# Mutational analysis of a nanobody against a LuxR family regulator

The target was a bacterial LuxR family transcriptional regulator.

Target sequence: MSSNDSPPQQGGRSRRSELKQAYKEKPPPMGVFAVRNLASGKVLVGSSLNLPGALNRIRFELTTGIHRLYPALQEDWARHGADHFSFETLDVLAPPEEPGVDPKEELRVLEALWLERLRPYGEAGYNAAPPG

Starting nanobody (VHH), numbered sequentially along the chain: DVQLVESGGGLVQPGGSLRLSCAASGFTFGIDSMSWFRQAPGKEREFIGAIYVTVGSAYYADSEKGRFTISRDNSKNTLYLQMNSLRPEDTAVYYCAAATRVGPLKTEWYDYWGQGTLVTVSS

Folding the sequences together gives this model.
């Protein structure tokens, strides 16, 4: 069973030094994520310039009962428990190589494409439907 | 188009085990979830469990507590159903289904279905 949390192979260094070096050479990925209710199939789609940080924050908020942005997700989390939910990276946005390209704008476009593909509204999810 | 072909059904004695396979082919990269359903004679189609392709997690109907396991071979687009401790009540046609959109685990939400494989549990 494979996941994206496998560490790279390193030898001869202390664990702390290895982690610090990895962070400097490879900043946290940015991109689009999903939180899925496994029992209902409902999905929340979001994006972040720091995917691990965003997922950790959402998990913490749902676990402690303080998640305000998506109340229906908080309600389902409280009802079913954490084991009924999965956290997933849907897409990773590579850092732009060209000067002047704003990663926030590229991320917004990428998120919009995933929202259009998954349409996580109503019975399908927790995102607010766009106006219209 | 996605095509699904189930296999592995047959006659088995009570207490026995069977492993069903569902080979997916065609346009499979769009699949969001794959699931197993069954339909016993004279009954409505019943959800057994599903796997969400992107995350790899499985979810099971409460009625199958611990006897059935769903798994997927990502490299071959094959869904499996391992059934243990089989009972005569498990006699049914077993169907593989796939959805290309996010949604509830309901029959009408699944766009693609196999033709089914018969499992008979009898002495």
């Amino acid at each position: 069973m494979s996941s994206n949390d496998s560490p790279p192979q390193q030898g001869g260094r202390s664990r702390r030094s290895e982690l610090k070096q990895a962070y400097k050479e490879k900043p946290p990925p940015m991109g689009v994520f999903a939180v899925r209710n496994l029992a209902s199939g409902k999905v929340l789609v979001g994006s972040s310039l720091n995917l691990p940080g965003a997922l950790n924050r959402i998990r913490f908020e749902l676990t402690t009962g303080i998640h305000r942005l998506y109340p229906a997700l908080q309600e389902d989390w409280a009802r079913h428990g954490a084991d009924h939910f999965s956290f997933e990276t849907l897409d990773v946005l590579a850092p732009p190589e060209e000067p002047g390209v704003d990663p926030k704008e590229e991320l917004r476009v990428l998120e919009a494409l995933w929202l259009e593909r998954l349409r996580p509204y109503g019975e399908a999810g927790y995102n607010a439907a766009p106006p219209g | 188009d996605v095509q699904l072909v189930e296999s592995g059904g047959g006659l088995v004695q009570p207490g026995g085990s069977l492993r069903l396979s569902c080979a997916a082919s065609g346009f499979t990269f769009g699949i969001d979830s794959m699931s197993w359903f069954r339909q016993a004679p004279g009954k409505e189609r019943e959800f057994i469990g599903a796997i969400y392709v992107t995350v790899g997690s499985a979810y099971y109907a409460d009625s199958e507590k611990g006897r059935f396991t769903i798994s997927r071979d990502n490299s071959k687009n094959t869904l499996y159903l391992q059934m243990n401790s089989l009972r005569p009540e498990d006699t049914a046609v077993y169907y593989c289904a796939a959805a290309t959109r996010v949604g509830p685990l309901k029959t009408e939400w699944y766009d693609y279905w196999g033709q089914g494989t018969l499992v008979t549990v009898s002495s």

All structures and binding outcomes here are predictions, with no experimental measurements behind them.

1. When D32Q+P104S was made in the starting binder, predicted binding went down. In CDR1, D32 had formed a salt bridge with target R36, while P104 in CDR3 had only grazed target S40 and E123. The variant could not be placed reliably on the target. Loss of the negative charge was a plausible cause, although the two mutations were not separated, and the start remained the running best.

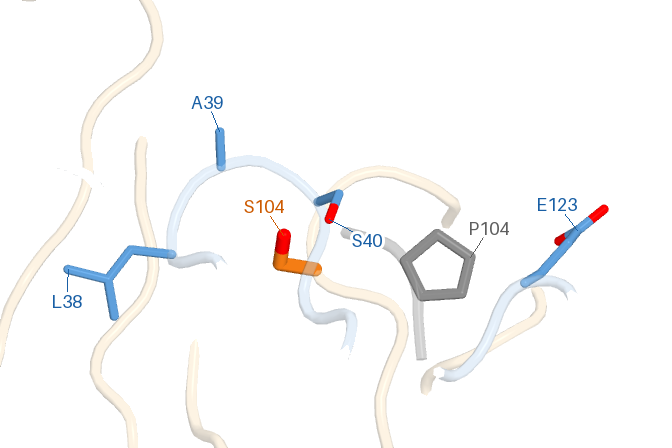
P104S laid onto the earlier design's pose, with the old side chain gray, the new one orange, and target L38, A39, S40 and E123 blue. In every panel, a dashed line is a polar contact in that particular model; the text counts only contacts that most of the models share.

2. D32Y, made alone, was predicted to give a worse binder. Tyrosine put a bulky neutral ring where a small carboxylate had paired with target R36. No dependable pose emerged, but the result suggested that an aromatic side chain could not stand in for the salt bridge.

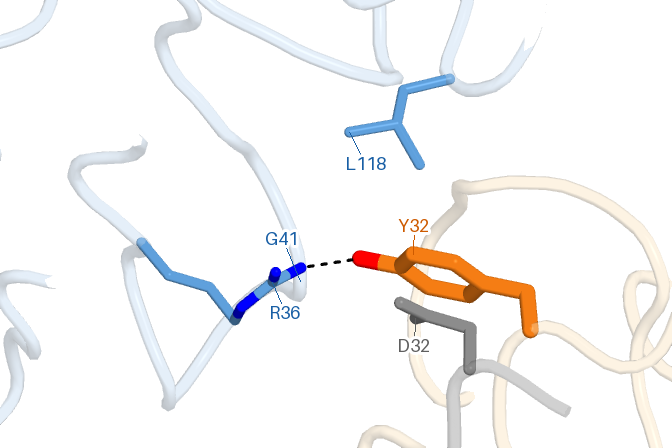
D32Y with target R36, G41 and L118.

3. Per the model, Y52I+V55S probably impaired recognition of the target. In CDR2, Y52 had rested against target R36, L38 and G41 and hydrogen-bonded to the L38 backbone, while V55 had lain against target S86 and E88. Both replacements were smaller and may have left this surface poorly covered. The new binding geometry was uncertain, and neither mutation could be blamed alone.

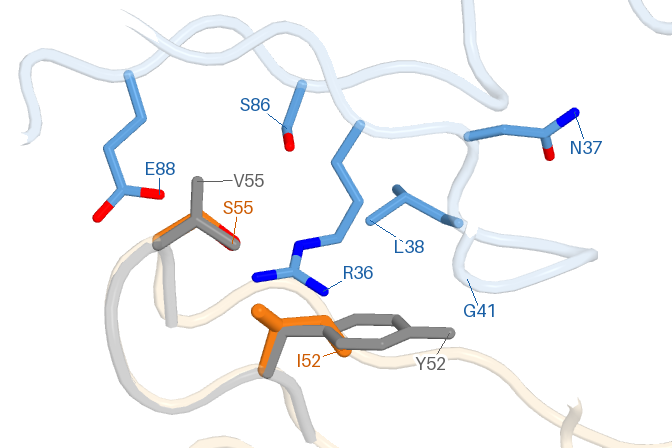
Y52I+V55S laid onto the earlier design's pose, with target R36, N37, L38, G41, S86 and E88.

4. Following V102A, the modelled complex showed improved binding. This CDR3 valine had contacted target V43, L118 and A124. Alanine kept the V43 contact and formed a backbone-to-backbone hydrogen bond with L118. Binder D32 and R101 also settled against L118, and the backbone of binder G30 gained a hydrogen bond to target R117, although binder Y52 and S57 lost their packing against target G41 and L38, respectively. The smaller side chain probably let the loop approach closely enough for the main chains to pair. This variant became the running best.

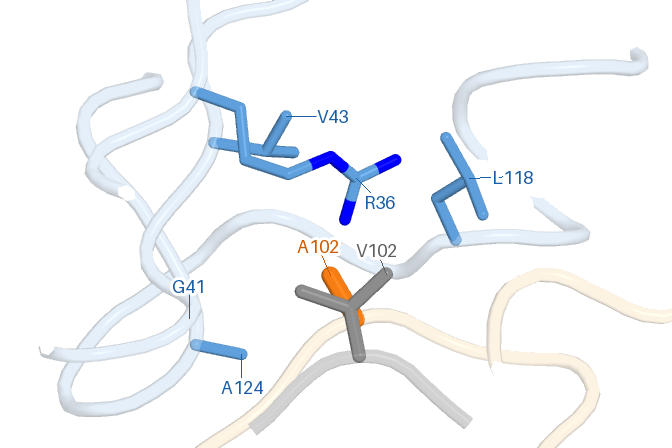
V102A with target R36, G41, V43, L118 and A124.

5. For G103P, the computed verdict was a greatly impaired binder relative to the V102A design. G103 in CDR3 had only brushed target S40, G41 and A124, and the variant had no reliable pose. Proline restricts the backbone and lacks an amide hydrogen, so it may have distorted the loop beside A102.

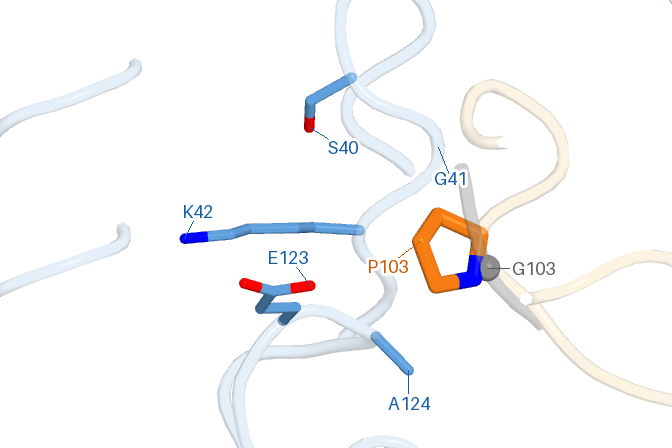
G103P with target S40, G41, K42, E123 and A124.

6. When Y52E was made in the running best, predicted binding fell steeply. The tyrosine had covered target R36 and L38 and donated a hydrogen bond to the L38 backbone. Glutamate could in principle pair with R36, yet no convincing complex was found. The site appeared to need the broad ring more than another negative charge.

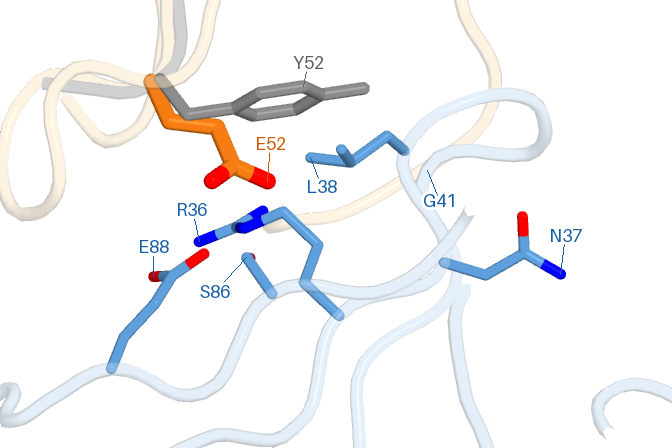
Y52E laid onto the earlier design's pose, with target R36, N37, L38, G41, S86 and E88.

7. R101I was predicted to give a far worse binder. R101 in CDR3 had leaned on target L118 while lying near the like charge of target R119. Isoleucine removed that possible repulsion and offered a nonpolar surface, but its placement was unresolved. A short, branched side chain perhaps lacked the reach and flexibility of arginine.

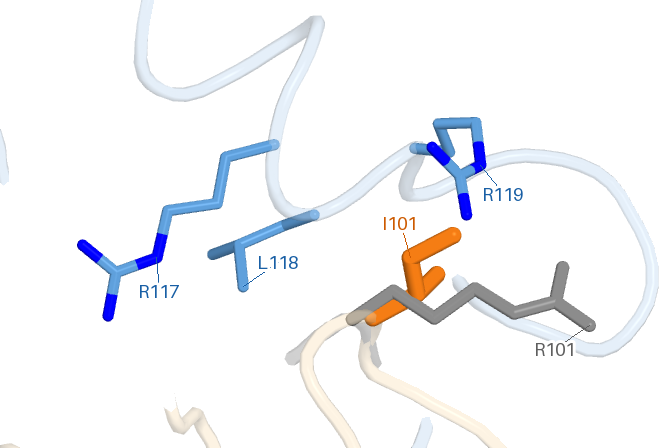
R101I laid onto the earlier design's pose, with target R117, L118 and R119.

8. Per the model, D32S probably impaired recognition severely. In the running best, D32 both paired with target R36 and touched target L118. Serine was small and polar but uncharged, and the variant had no trustworthy pose. Together with D32Y, this pointed to loss of charge as the likely problem, whatever the size of the replacement.

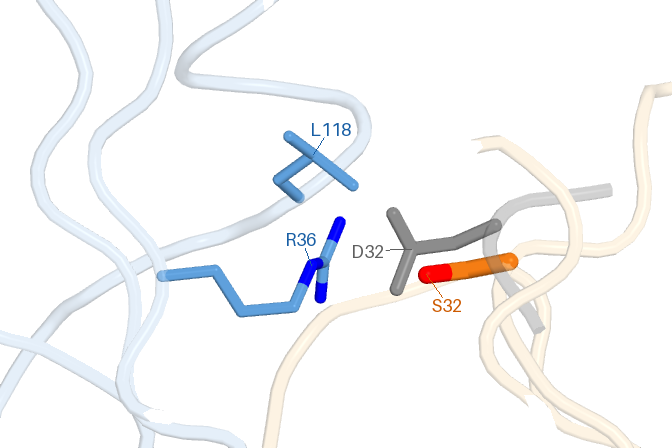
D32S with target R36 and L118.

9. Following A102S, the modelled complex showed greatly impaired binding. Serine still contacted target V43 and made hydrogen bonds to the backbone of target L118 and A124. However, the main-chain pairing with L118 disappeared, as did the bond from binder G30 to target R117. The hydroxyl may have shifted the loop, and its new bonds may not have repaid the cost of leaving water. Alanine was retained.

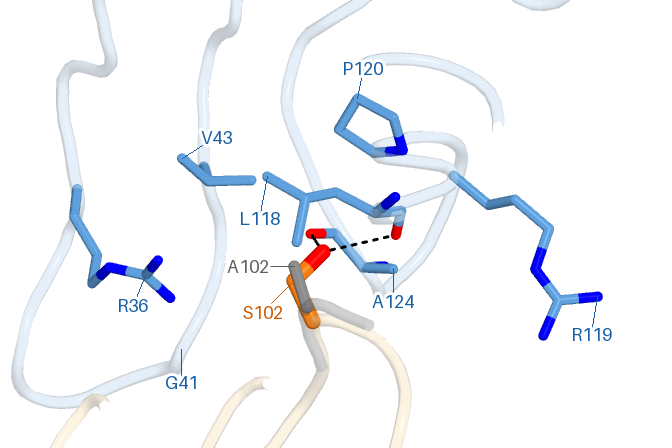
A102S with target R36, G41, V43, L118, R119, P120 and A124.

10. For L105M, the computed verdict was an impaired binder. This CDR3 leucine had skimmed target L38, A39 and S40, and methionine made similarly faint contact with S40 and G41. Elsewhere, binder A102 lost its backbone bond to target L118, and binder W109 lost its packing against target E123. The more flexible side chain apparently offered nothing to offset these losses.

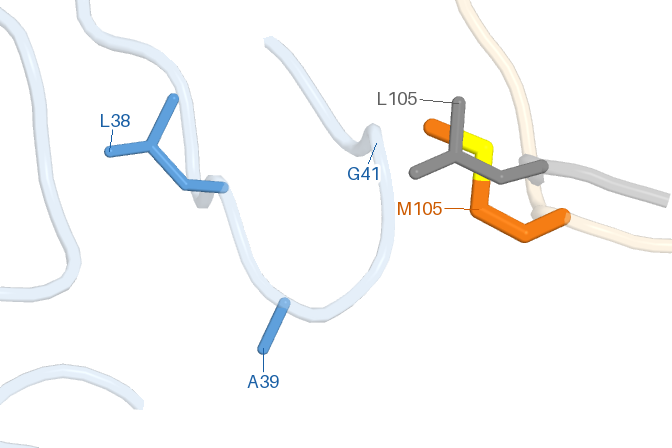
L105M with target L38, A39 and G41.

11. When G30D+Y52H was made, predicted binding dropped sharply. The G30 backbone in CDR1 had bonded to target R117, and Y52 had engaged target R36 and L38. Aspartate could have restricted a flexible backbone, while histidine offered a smaller, more polar ring. The new contacts could not be established, and either mutation or both could have been responsible.

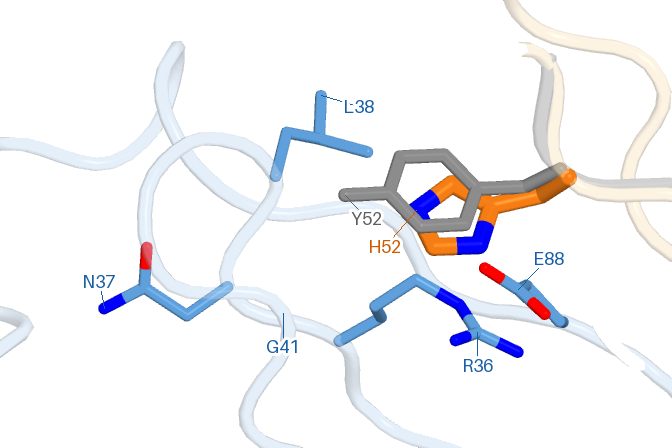
Y52H laid onto the earlier design's pose, with target R36, N37, L38, G41 and E88.

12. R101W was predicted to give a much worse binder. Tryptophan had ample surface to replace arginine's contact with target L118, yet no reliable arrangement resulted. As with isoleucine, hydrophobicity and relief from the charge of target R119 seemed insufficient. The running best still carried V102A alone.

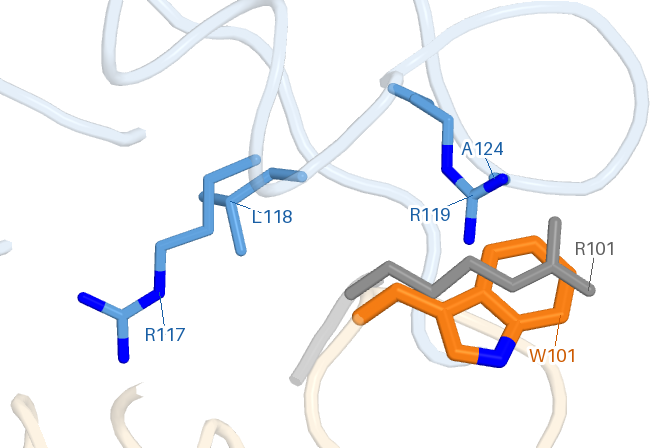
R101W with target R117, L118, R119 and A124.

13. Per the model, G30S+L105Y probably enhanced recognition of the target. Where leucine had made only glancing contact, Y105 lay against target L38, S40 and G41 and hydrogen-bonded to the L38 backbone, while binder Y52 lost its own bond to that backbone. Binder G103 gained a main-chain bond with target G41. In CDR1, S30 scarcely reached target R117, but the backbone of neighboring F29 took over the hydrogen bond. The contacts suggested a larger role for the tyrosine, although no variant isolated it. Both mutations joined V102A in the running best.

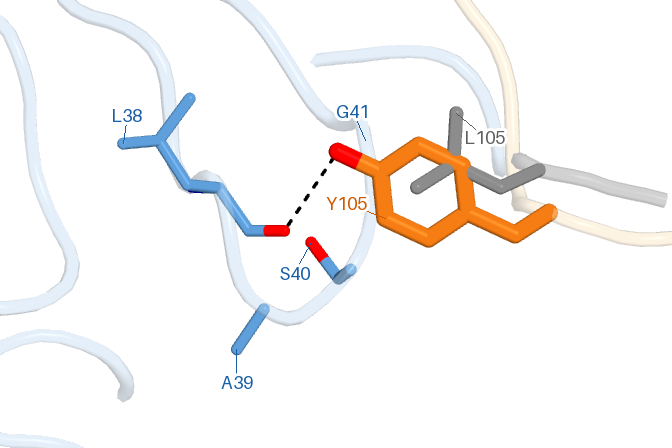
L105Y with target L38, A39, S40 and G41.

14. Following R101Q, the modelled complex showed severely impaired binding. By this stage, R101 lay along target L118 and R119 and hydrogen-bonded to the R119 backbone, despite the like charges. Glutamine could also donate hydrogen bonds, but it was shorter and gave no dependable pose. Arginine's combination of length and a guanidinium tip probably explained its advantage over all the replacements tried.

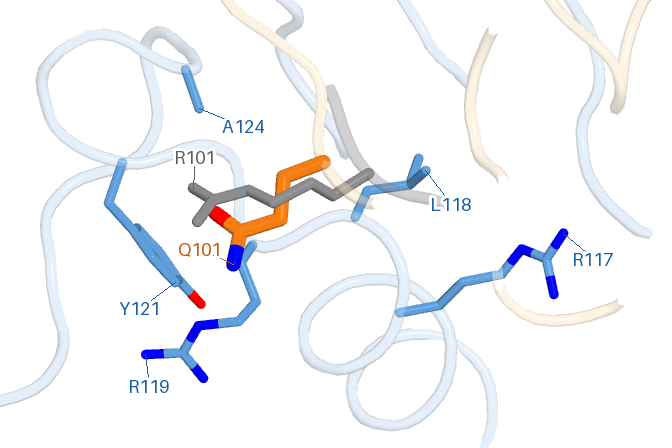
R101Q with target R117, L118, R119, Y121 and A124.

15. For Y59S, the computed verdict was a greatly impaired binder. Y59 in CDR2 had covered the nonpolar target residues L38 and A39. The variant could not be positioned with confidence, but serine was probably too short and polar to replace the ring on this patch. Tyrosine was kept.

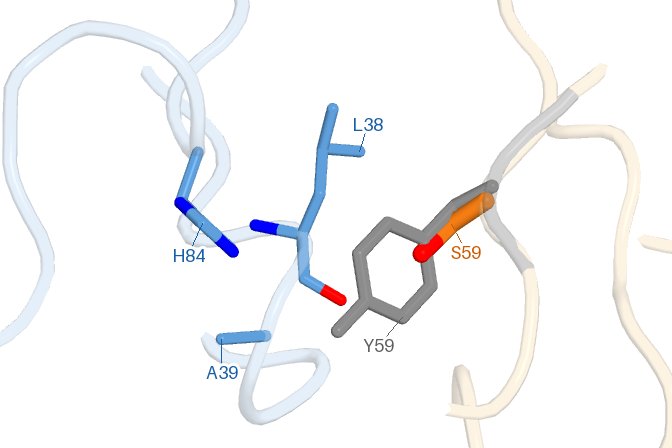
Y59S laid onto the earlier design's pose, with target L38, A39 and H84.

16. When A58T was made, predicted binding went up. A58 in CDR2 had no consistent contact with the target, and threonine only grazed target L38. The gains lay elsewhere: binder S57 formed a hydrogen bond with target S86, and binder K106 formed a salt bridge with target E123. The branched side chain may have adjusted how the loops sat, but its own contacts did not explain the improvement. A58T was carried forward.

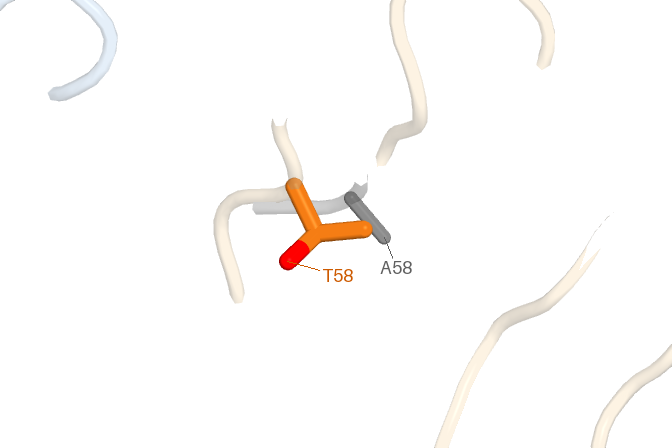
A58T, with no target residue close enough to be drawn.

The best design overall carried G30S+A58T+V102A+L105Y. It was predicted to bind far better than the start, and its interface was modelled with confidence.

Final sequence: DVQLVESGGGLVQPGGSLRLSCAASGFTFSIDSMSWFRQAPGKEREFIGAIYVTVGSTYYADSEKGRFTISRDNSKNTLYLQMNSLRPEDTAVYYCAAATRAGPYKTEWYDYWGQGTLVTVSS

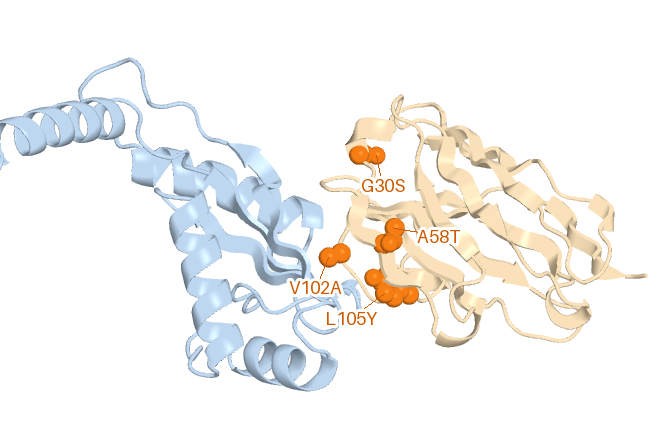
The whole final complex, with the target pale blue, the binder pale orange, and the side chains that differ from the start as orange spheres.

Taken together, the predictions favored a binder that surrounded the target's L38–G41 segment with aromatic side chains, supplied here by tyrosines at binder positions 52, 59 and 105. They also favored aspartate at binder position 32 to pair with target R36, and arginine at 101 to reach along target L118 and R119. Alanine at 102 and glycine at 103 appeared to let the CDR3 backbone bond directly to that of target L118 and G41. Threonine was preferred to alanine at 58, probably for an indirect reason. Polar contacts from binder F29, T54, S57 and K106 to target R117, E88, S86 and E123, respectively, supported the interface, although these binder positions were never varied.

The predictions argued against removing the charge at binder position 32, replacing the tyrosines at 52 or 59 with smaller residues, or exchanging R101 merely because a like charge lay nearby. They also disfavored extra bulk or a hydroxyl at 102, proline at 103 and methionine at 105.